# Mutating a nanobody against a bacterial CHY-type domain-containing protein

The target was a CHY-type domain-containing protein from bacteria: MRIYGSTTDDATRCVHYATALDIVAIKFRCCGRYYPCYQCHAEGETHPAVRWPAAEWSERAILCGECRTELTITAYRQTTSCPACGAAFNERCGLHAHLYFEVPEPAPEPTPEPATAPPEGIRE

The starting nanobody (numbered sequentially, not by an antibody scheme) was: QLQLVESGGGLVQAGGSLRLSCTASGSVQMWGWFRQGPGKEREFVAVIIVANDFTYYVDSVKGRFTISRDNAKNTLYLQMNSLKSEDTAVYYCAAESRRDPYEDYWGKGTRVTVSS

All structures and outcomes here are model predictions, and none was tested by experiment.

## A95V

The first design replaced binder A95 with the larger, branched valine. The starting nanobody, which served as the incumbent, could not be placed reliably on the target, so the alanine had no assignable contacts. For A95V, the model expected binding to hold. The variant's placement was also uncertain, and the mutation was not kept.

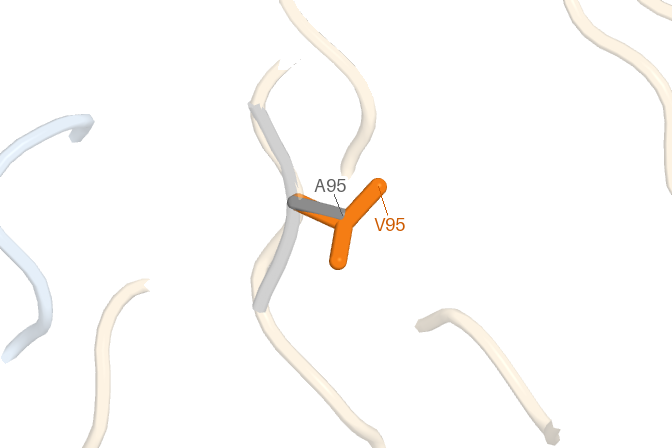
A95V with the old binder laid onto the new pose, the old side chain gray and the new one orange; target residues, blue in close-ups, are too distant to be drawn here. Each close-up shows one of several predicted models, with close polar atoms joined by dashes; only those that persist from model to model count as bonds in the text.

## Y102E

Binder Y102, whose partners were likewise unknown, became glutamate, trading an aromatic ring for a negative charge. The predicted verdict on this variant was that the change was inconsequential. No trustworthy complex emerged to explain it, and the starting sequence remained the incumbent.

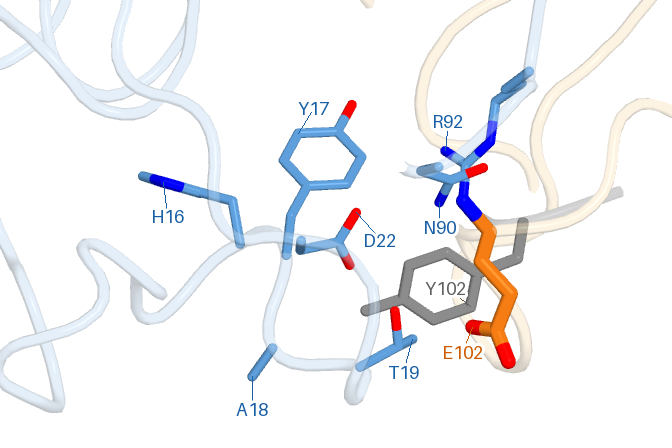
Y102E with target H16, Y17, A18, T19, D22, N90 and R92.

## E96Y

This design made the opposite exchange at binder E96, again with no dependable contacts to start from. E96Y was assessed as probably a worse binder. Its position on the target was unresolved too, so contacts could not show whether losing the charge or adding the ring was responsible. The glutamate stayed.

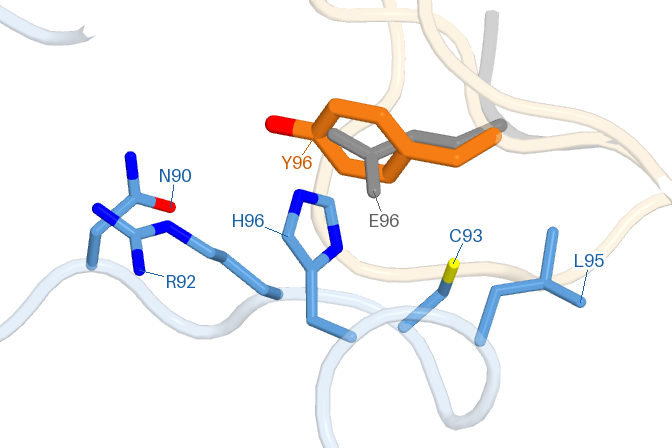
E96Y, with the old binder laid onto the new pose, beside target N90, R92, C93, L95 and H96.

## Y56M

Binder Y56, which had no established target partner, was replaced by flexible methionine. With Y56M introduced, the forecast for binding was no change. The nanobody still lacked a settled orientation, which left the tyrosine's role open, and the incumbent was retained.

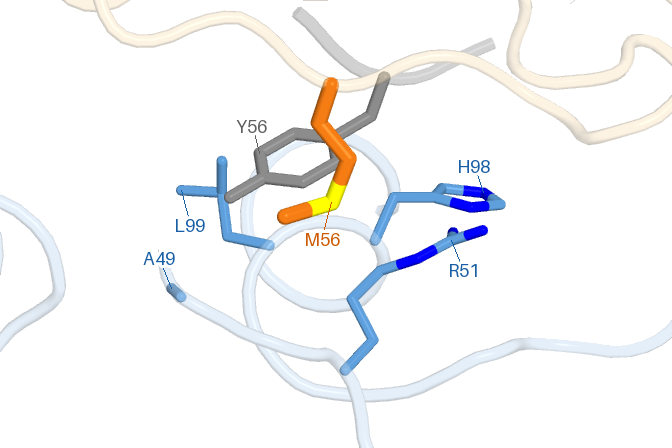
Y56M with target A49, R51, H98 and L99.

## E96T

Binder E96, still without assignable contacts, was changed to the small, uncharged threonine. With the incumbent as the baseline, E96T lowered predicted affinity and was discarded. There was no reliable interface to inspect, but both a large and a small replacement had now done worse, suggesting that the carboxylate itself mattered.

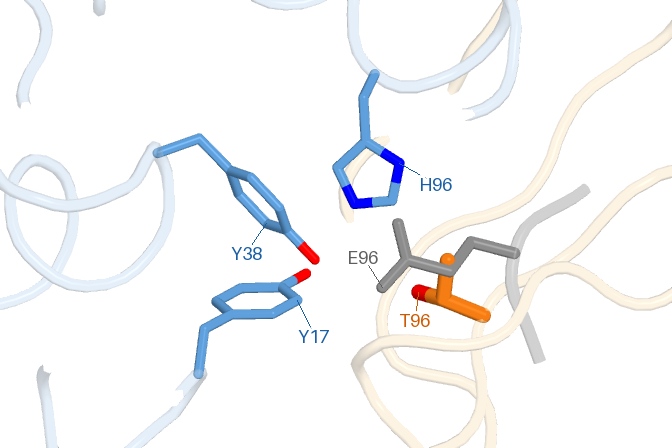
E96T with target Y17, Y38 and H96.

## Y102P

Proline, which restricts the backbone and lacks an amide hydrogen, replaced binder Y102, whose contacts remained undefined. For Y102P, the model expected binding to stay about level. The complex was again too uncertain to interpret, and the mutation was not carried forward.

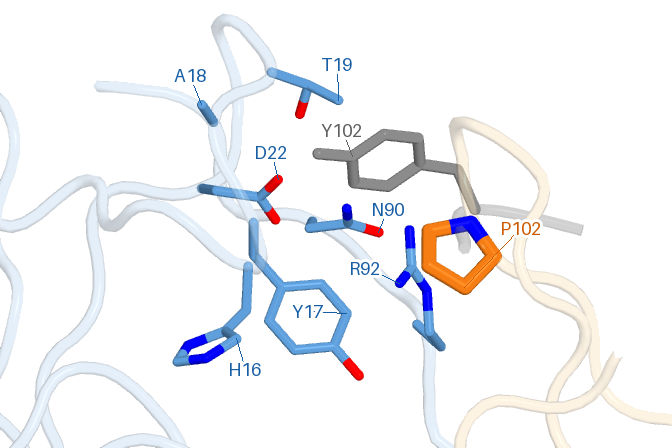
Y102P with target H16, Y17, A18, T19, D22, N90 and R92.

## M30L

Binder M30, with no known partners in the starting design, became leucine, which is similarly hydrophobic but branched and less flexible. The computed verdict was strongly beneficial, and M30L became the incumbent.

The nanobody now adopted a well-defined pose, with L30 resting against L95 and L99 on a target helix. Leucine probably fitted this nonpolar patch more snugly, and with less loss of side-chain freedom, than methionine. Even a conservative exchange can therefore matter greatly to a prediction.

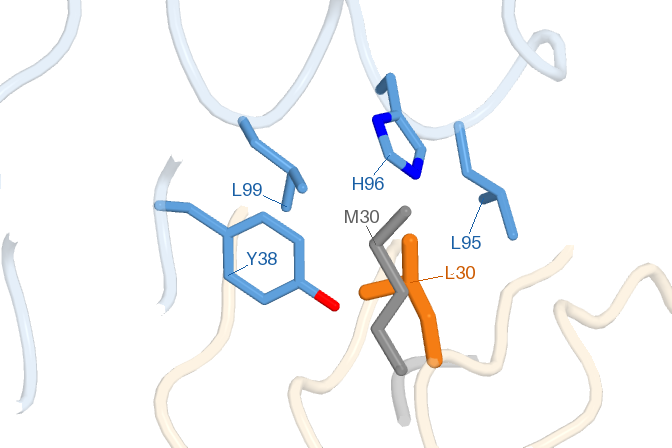
M30L with target Y38, L95, H96 and L99.

## A95S

In the new incumbent, binder A95 only grazed target L95. This design added a hydroxyl by making it serine. A95S was judged probably a neutral change. The serine made the same glancing contact, which suggested that the position contributed little directly, in keeping with the earlier valine result. Alanine was retained.

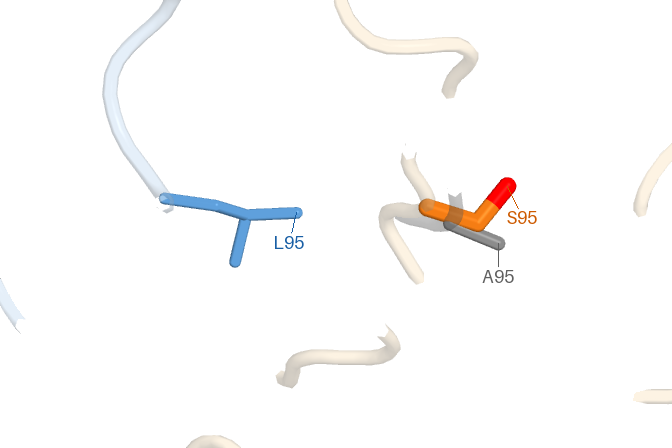
A95S with target L95.

## E96R

Arginine reversed the charge at binder E96, which in the incumbent lay against target Y17 and H96 and hydrogen-bonded to both. Once E96R was introduced, the predicted result was a severe impairment of binding.

The variant could no longer be placed with confidence and was dropped. A carboxylate can accept hydrogen bonds from tyrosine and histidine, whereas arginine is longer and acts as a donor. A need for a well-positioned, charged acceptor would also account for the losses with tyrosine and threonine.

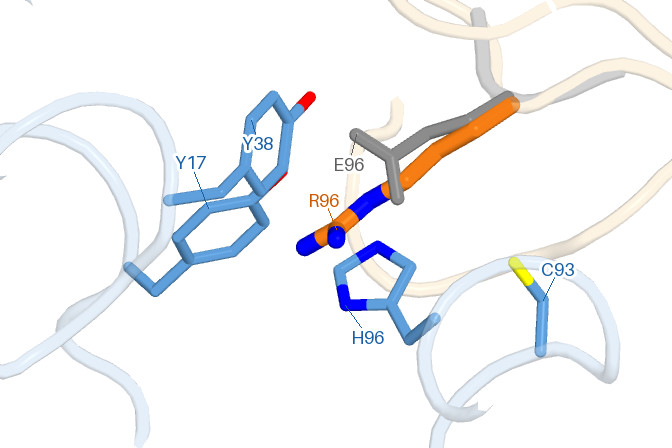
E96R laid onto the earlier design's pose, with target Y17, Y38, C93 and H96.

## Q29L

Binder Q29, in marginal contact with target Y17, Y38 and Q39, was changed to leucine. Relative to the incumbent, Q29L reduced modelled affinity, so glutamine stayed. Leucine brushed the same residues, and the contacts alone did not explain the loss. Possibly an amide suited the hydroxyl and amide groups of these neighbours better than a hydrocarbon did.

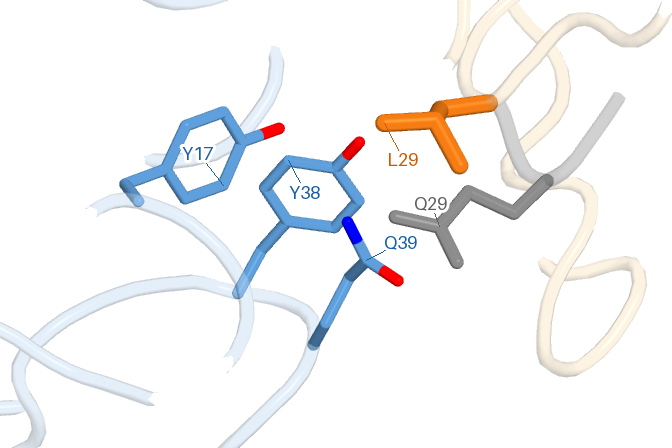
Q29L with target Y17, Y38 and Q39.

## I49K

This design put lysine in place of binder I49, which nestled against target Y38 and L99. For I49K, the model expected binding to fall sharply. The defined binding mode disappeared, and the mutation was rejected. The likely cost was placing a charge between an aromatic ring and a leucine, where it would shed water with little compensation.

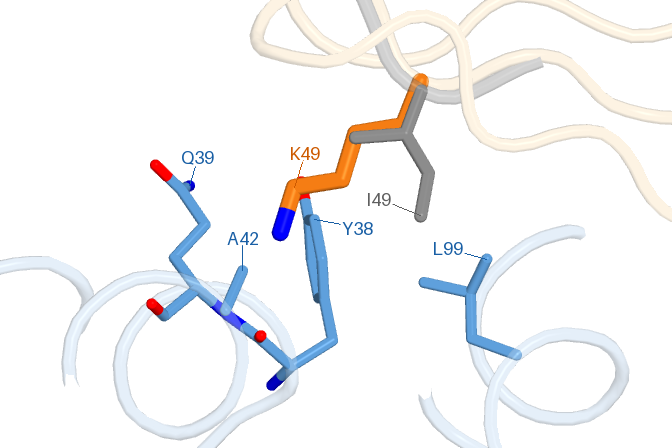
I49K laid onto the earlier design's pose, with target Y38, Q39, A42 and L99.

## Y102H

Histidine replaced binder Y102, which leaned on target Y17 and T19 and hydrogen-bonded to the backbone of target A18. The model's verdict was that the mutation made little difference.

H102 kept the packing and formed hydrogen bonds to target D22 and N90 instead, while binder F34 lost contact with target G94. The gains and losses may have roughly cancelled, and the incumbent was unchanged.

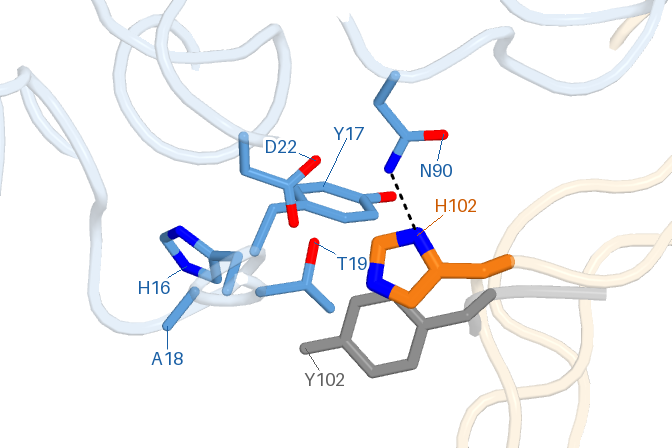
Y102H with target H16, Y17, A18, T19, D22 and N90.

## Y56V

Binder Y56 was shortened to valine. The tyrosine had hydrogen-bonded to the backbone of target A49 and packed against target R51 and L99. Y56V was rated as probably neutral for binding and was not adopted.

Valine kept only the R51 contact, but binder F44 gained one with target L95. Either that offset the loss, or the tyrosine's interactions were worth less than they appeared.

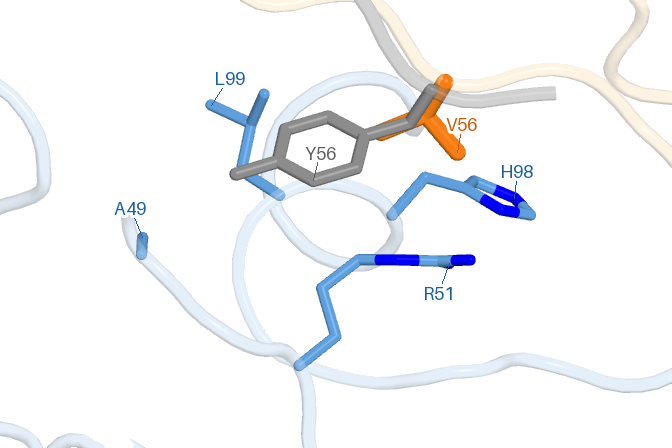
Y56V with target A49, R51, H98 and L99.

## F54Q

Binder F54, which sat against P48 in a target loop, was changed to polar glutamine. With F54Q in place, the prediction for binding was improvement, and the incumbent became M30L/F54Q.

Q54 also sat against P48, so the contacts offered no clear explanation. One possibility was that this site was partly exposed to water and better served by a side chain that could touch the proline while keeping its tip solvated.

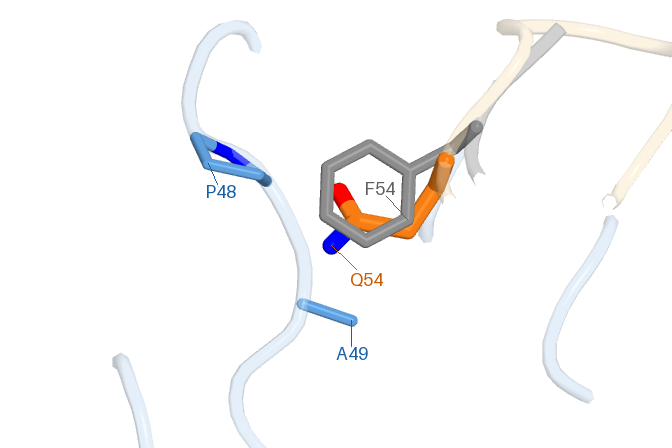
F54Q with target P48 and A49.

## A51I

Binder A51 made no consistent contact with the target, and this design enlarged it to isoleucine. Against the incumbent, A51I raised predicted affinity and was carried forward, giving M30L/A51I/F54Q.

I51 reached A42 and E43 on a target helix. The added carbons probably filled a gap that alanine could not span, meeting the methyl group of target A42 and the nonpolar stem of the glutamate beside it.

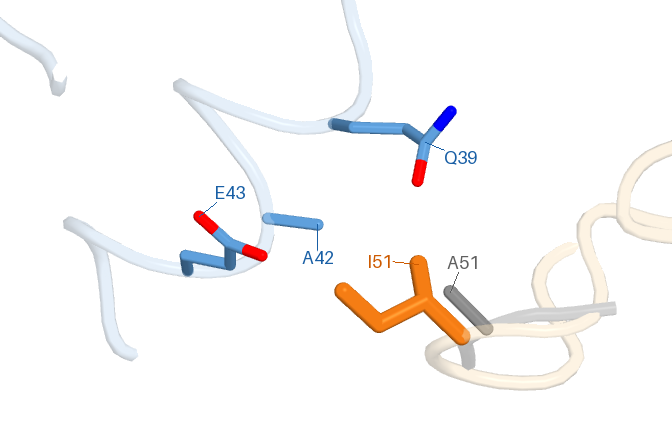
A51I with target Q39, A42 and E43.

## Y102R

Arginine was tried at binder Y102, which still contacted target Y17 and T19 and hydrogen-bonded to the A18 backbone. For Y102R, the model expected binding to remain much the same, and tyrosine was kept. Arginine retained only the packing with T19. Together with the histidine result, this implied that the tyrosine's particular interactions were dispensable.

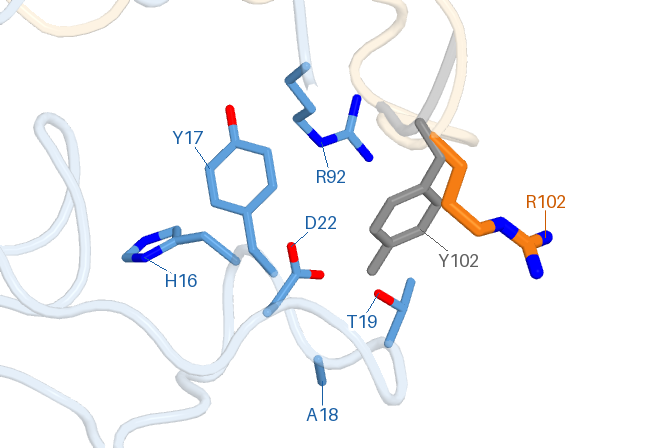
Y102R with target H16, Y17, A18, T19, D22 and R92.

## I49Y

Binder I49, still lodged against target Y38 and L99, was replaced by the bulkier tyrosine. The computed verdict was heavily detrimental, and the incumbent stood.

Y49 contacted target Y38 and Q39 and hydrogen-bonded to Q39, but no longer reached L99. Elsewhere, binder L30 gained packing with target H96, and binder Y56 and D104 gained hydrogen bonds to target Y38 and the C93 backbone, respectively. Meanwhile binder V47 lost target L99, binder I51 lost target A42, and binder Q54 lost target P48.

The ring seemed to have shifted the interface, and the new hydrogen bonds apparently did not repay the lost nonpolar packing. As with lysine, the result pointed to a site suited to a compact aliphatic residue.

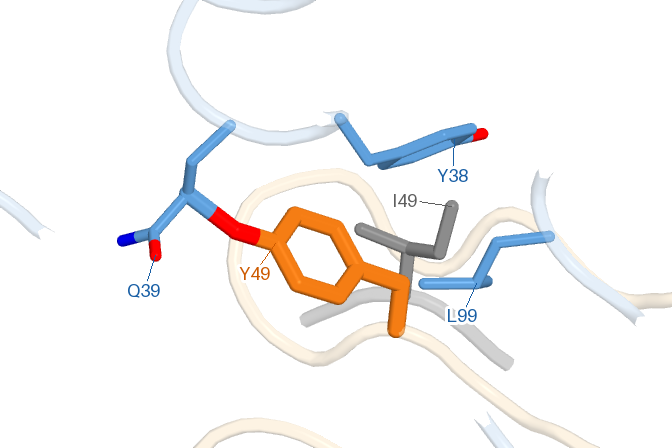
I49Y with target Y38, Q39 and L99.

## P101A

Binder P101, which rested on target Y17, became alanine. P101A was marked as probably neither a better nor a worse binder and was not kept. Alanine touched the same tyrosine, suggesting that a small nonpolar surface was enough and that proline's rigidity was not essential.

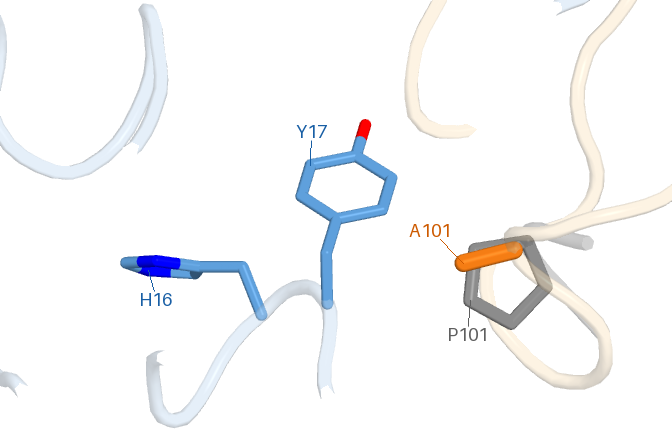
P101A with target H16 and Y17.

## Q54F

This design restored phenylalanine at binder position 54, now with I51 present. In the incumbent, Q54 packed against target P48 and A49 and hydrogen-bonded to the A49 backbone. When Q54F was introduced, the predicted result was impaired binding, so glutamine stayed.

Phenylalanine touched only P48, and binder I51 lost its contact with target A42. Glutamine had thus been favored in both backgrounds. Its hydrogen bond may have steadied this binder loop, although that bond was not seen when Q54 first appeared and so may be only part of the reason.

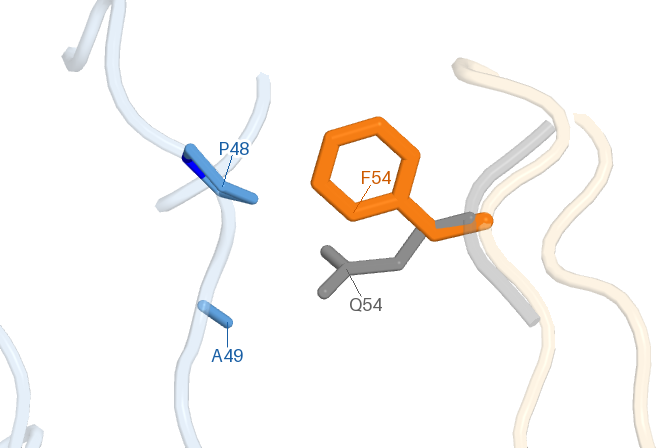
Q54F with target P48 and A49.

## M30L/A51I/F54Q

The best design overall carried M30L/A51I/F54Q. It had a confidently modelled interface and was predicted to bind far better than the starting nanobody.

Its sequence was: QLQLVESGGGLVQAGGSLRLSCTASGSVQLWGWFRQGPGKEREFVAVIIVINDQTYYVDSVKGRFTISRDNAKNTLYLQMNSLKSEDTAVYYCAAESRRDPYEDYWGKGTRVTVSS

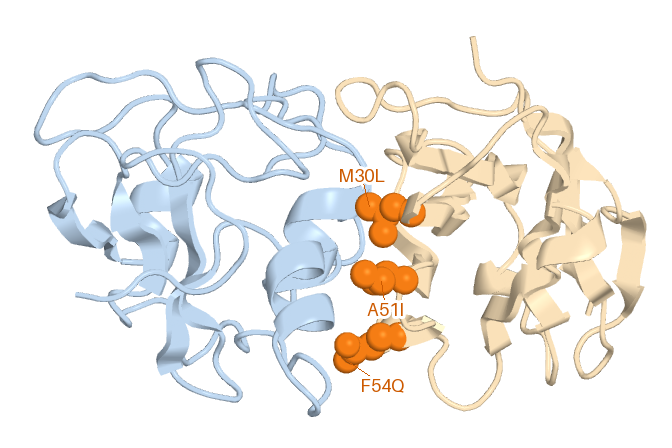
The whole final complex, with the target pale blue, the binder pale orange and the side chains of M30L/A51I/F54Q as orange spheres.

## What the target wanted from a binder

The predictions favored branched aliphatic side chains against the target's helices. Binder L30, the source of the largest gain, finished against target Y38, L95 and L99, while binder I49 met Y38 and L99. Isoleucine at binder position 51 extended the packing to target A42 and E43. Binder F34, F44 and V47 also touched the target between G94 and L99, but were never varied.

Around this nonpolar core, the predictions favored particular polar residues. Binder E96, hydrogen-bonded in the final complex to target Y17, Y38 and H96, outperformed every replacement tried. Glutamine was preferred to leucine at binder position 29, where it ultimately bonded to target Y17 and Q39, and to phenylalanine at position 54, where it bonded to the target A49 backbone. Binder positions 56, 95, 101 and 102 tolerated the substitutions tried without benefiting from them.

The changes to avoid, by these predictions, were a positive charge or a large ring at binder position 49, loss of the glutamate at 96, and hydrophobic replacements for the glutamines at 29 and 54. Preserving the close fit around target Y38, L95 and L99 appeared to matter more than adding hydrogen bonds at its expense.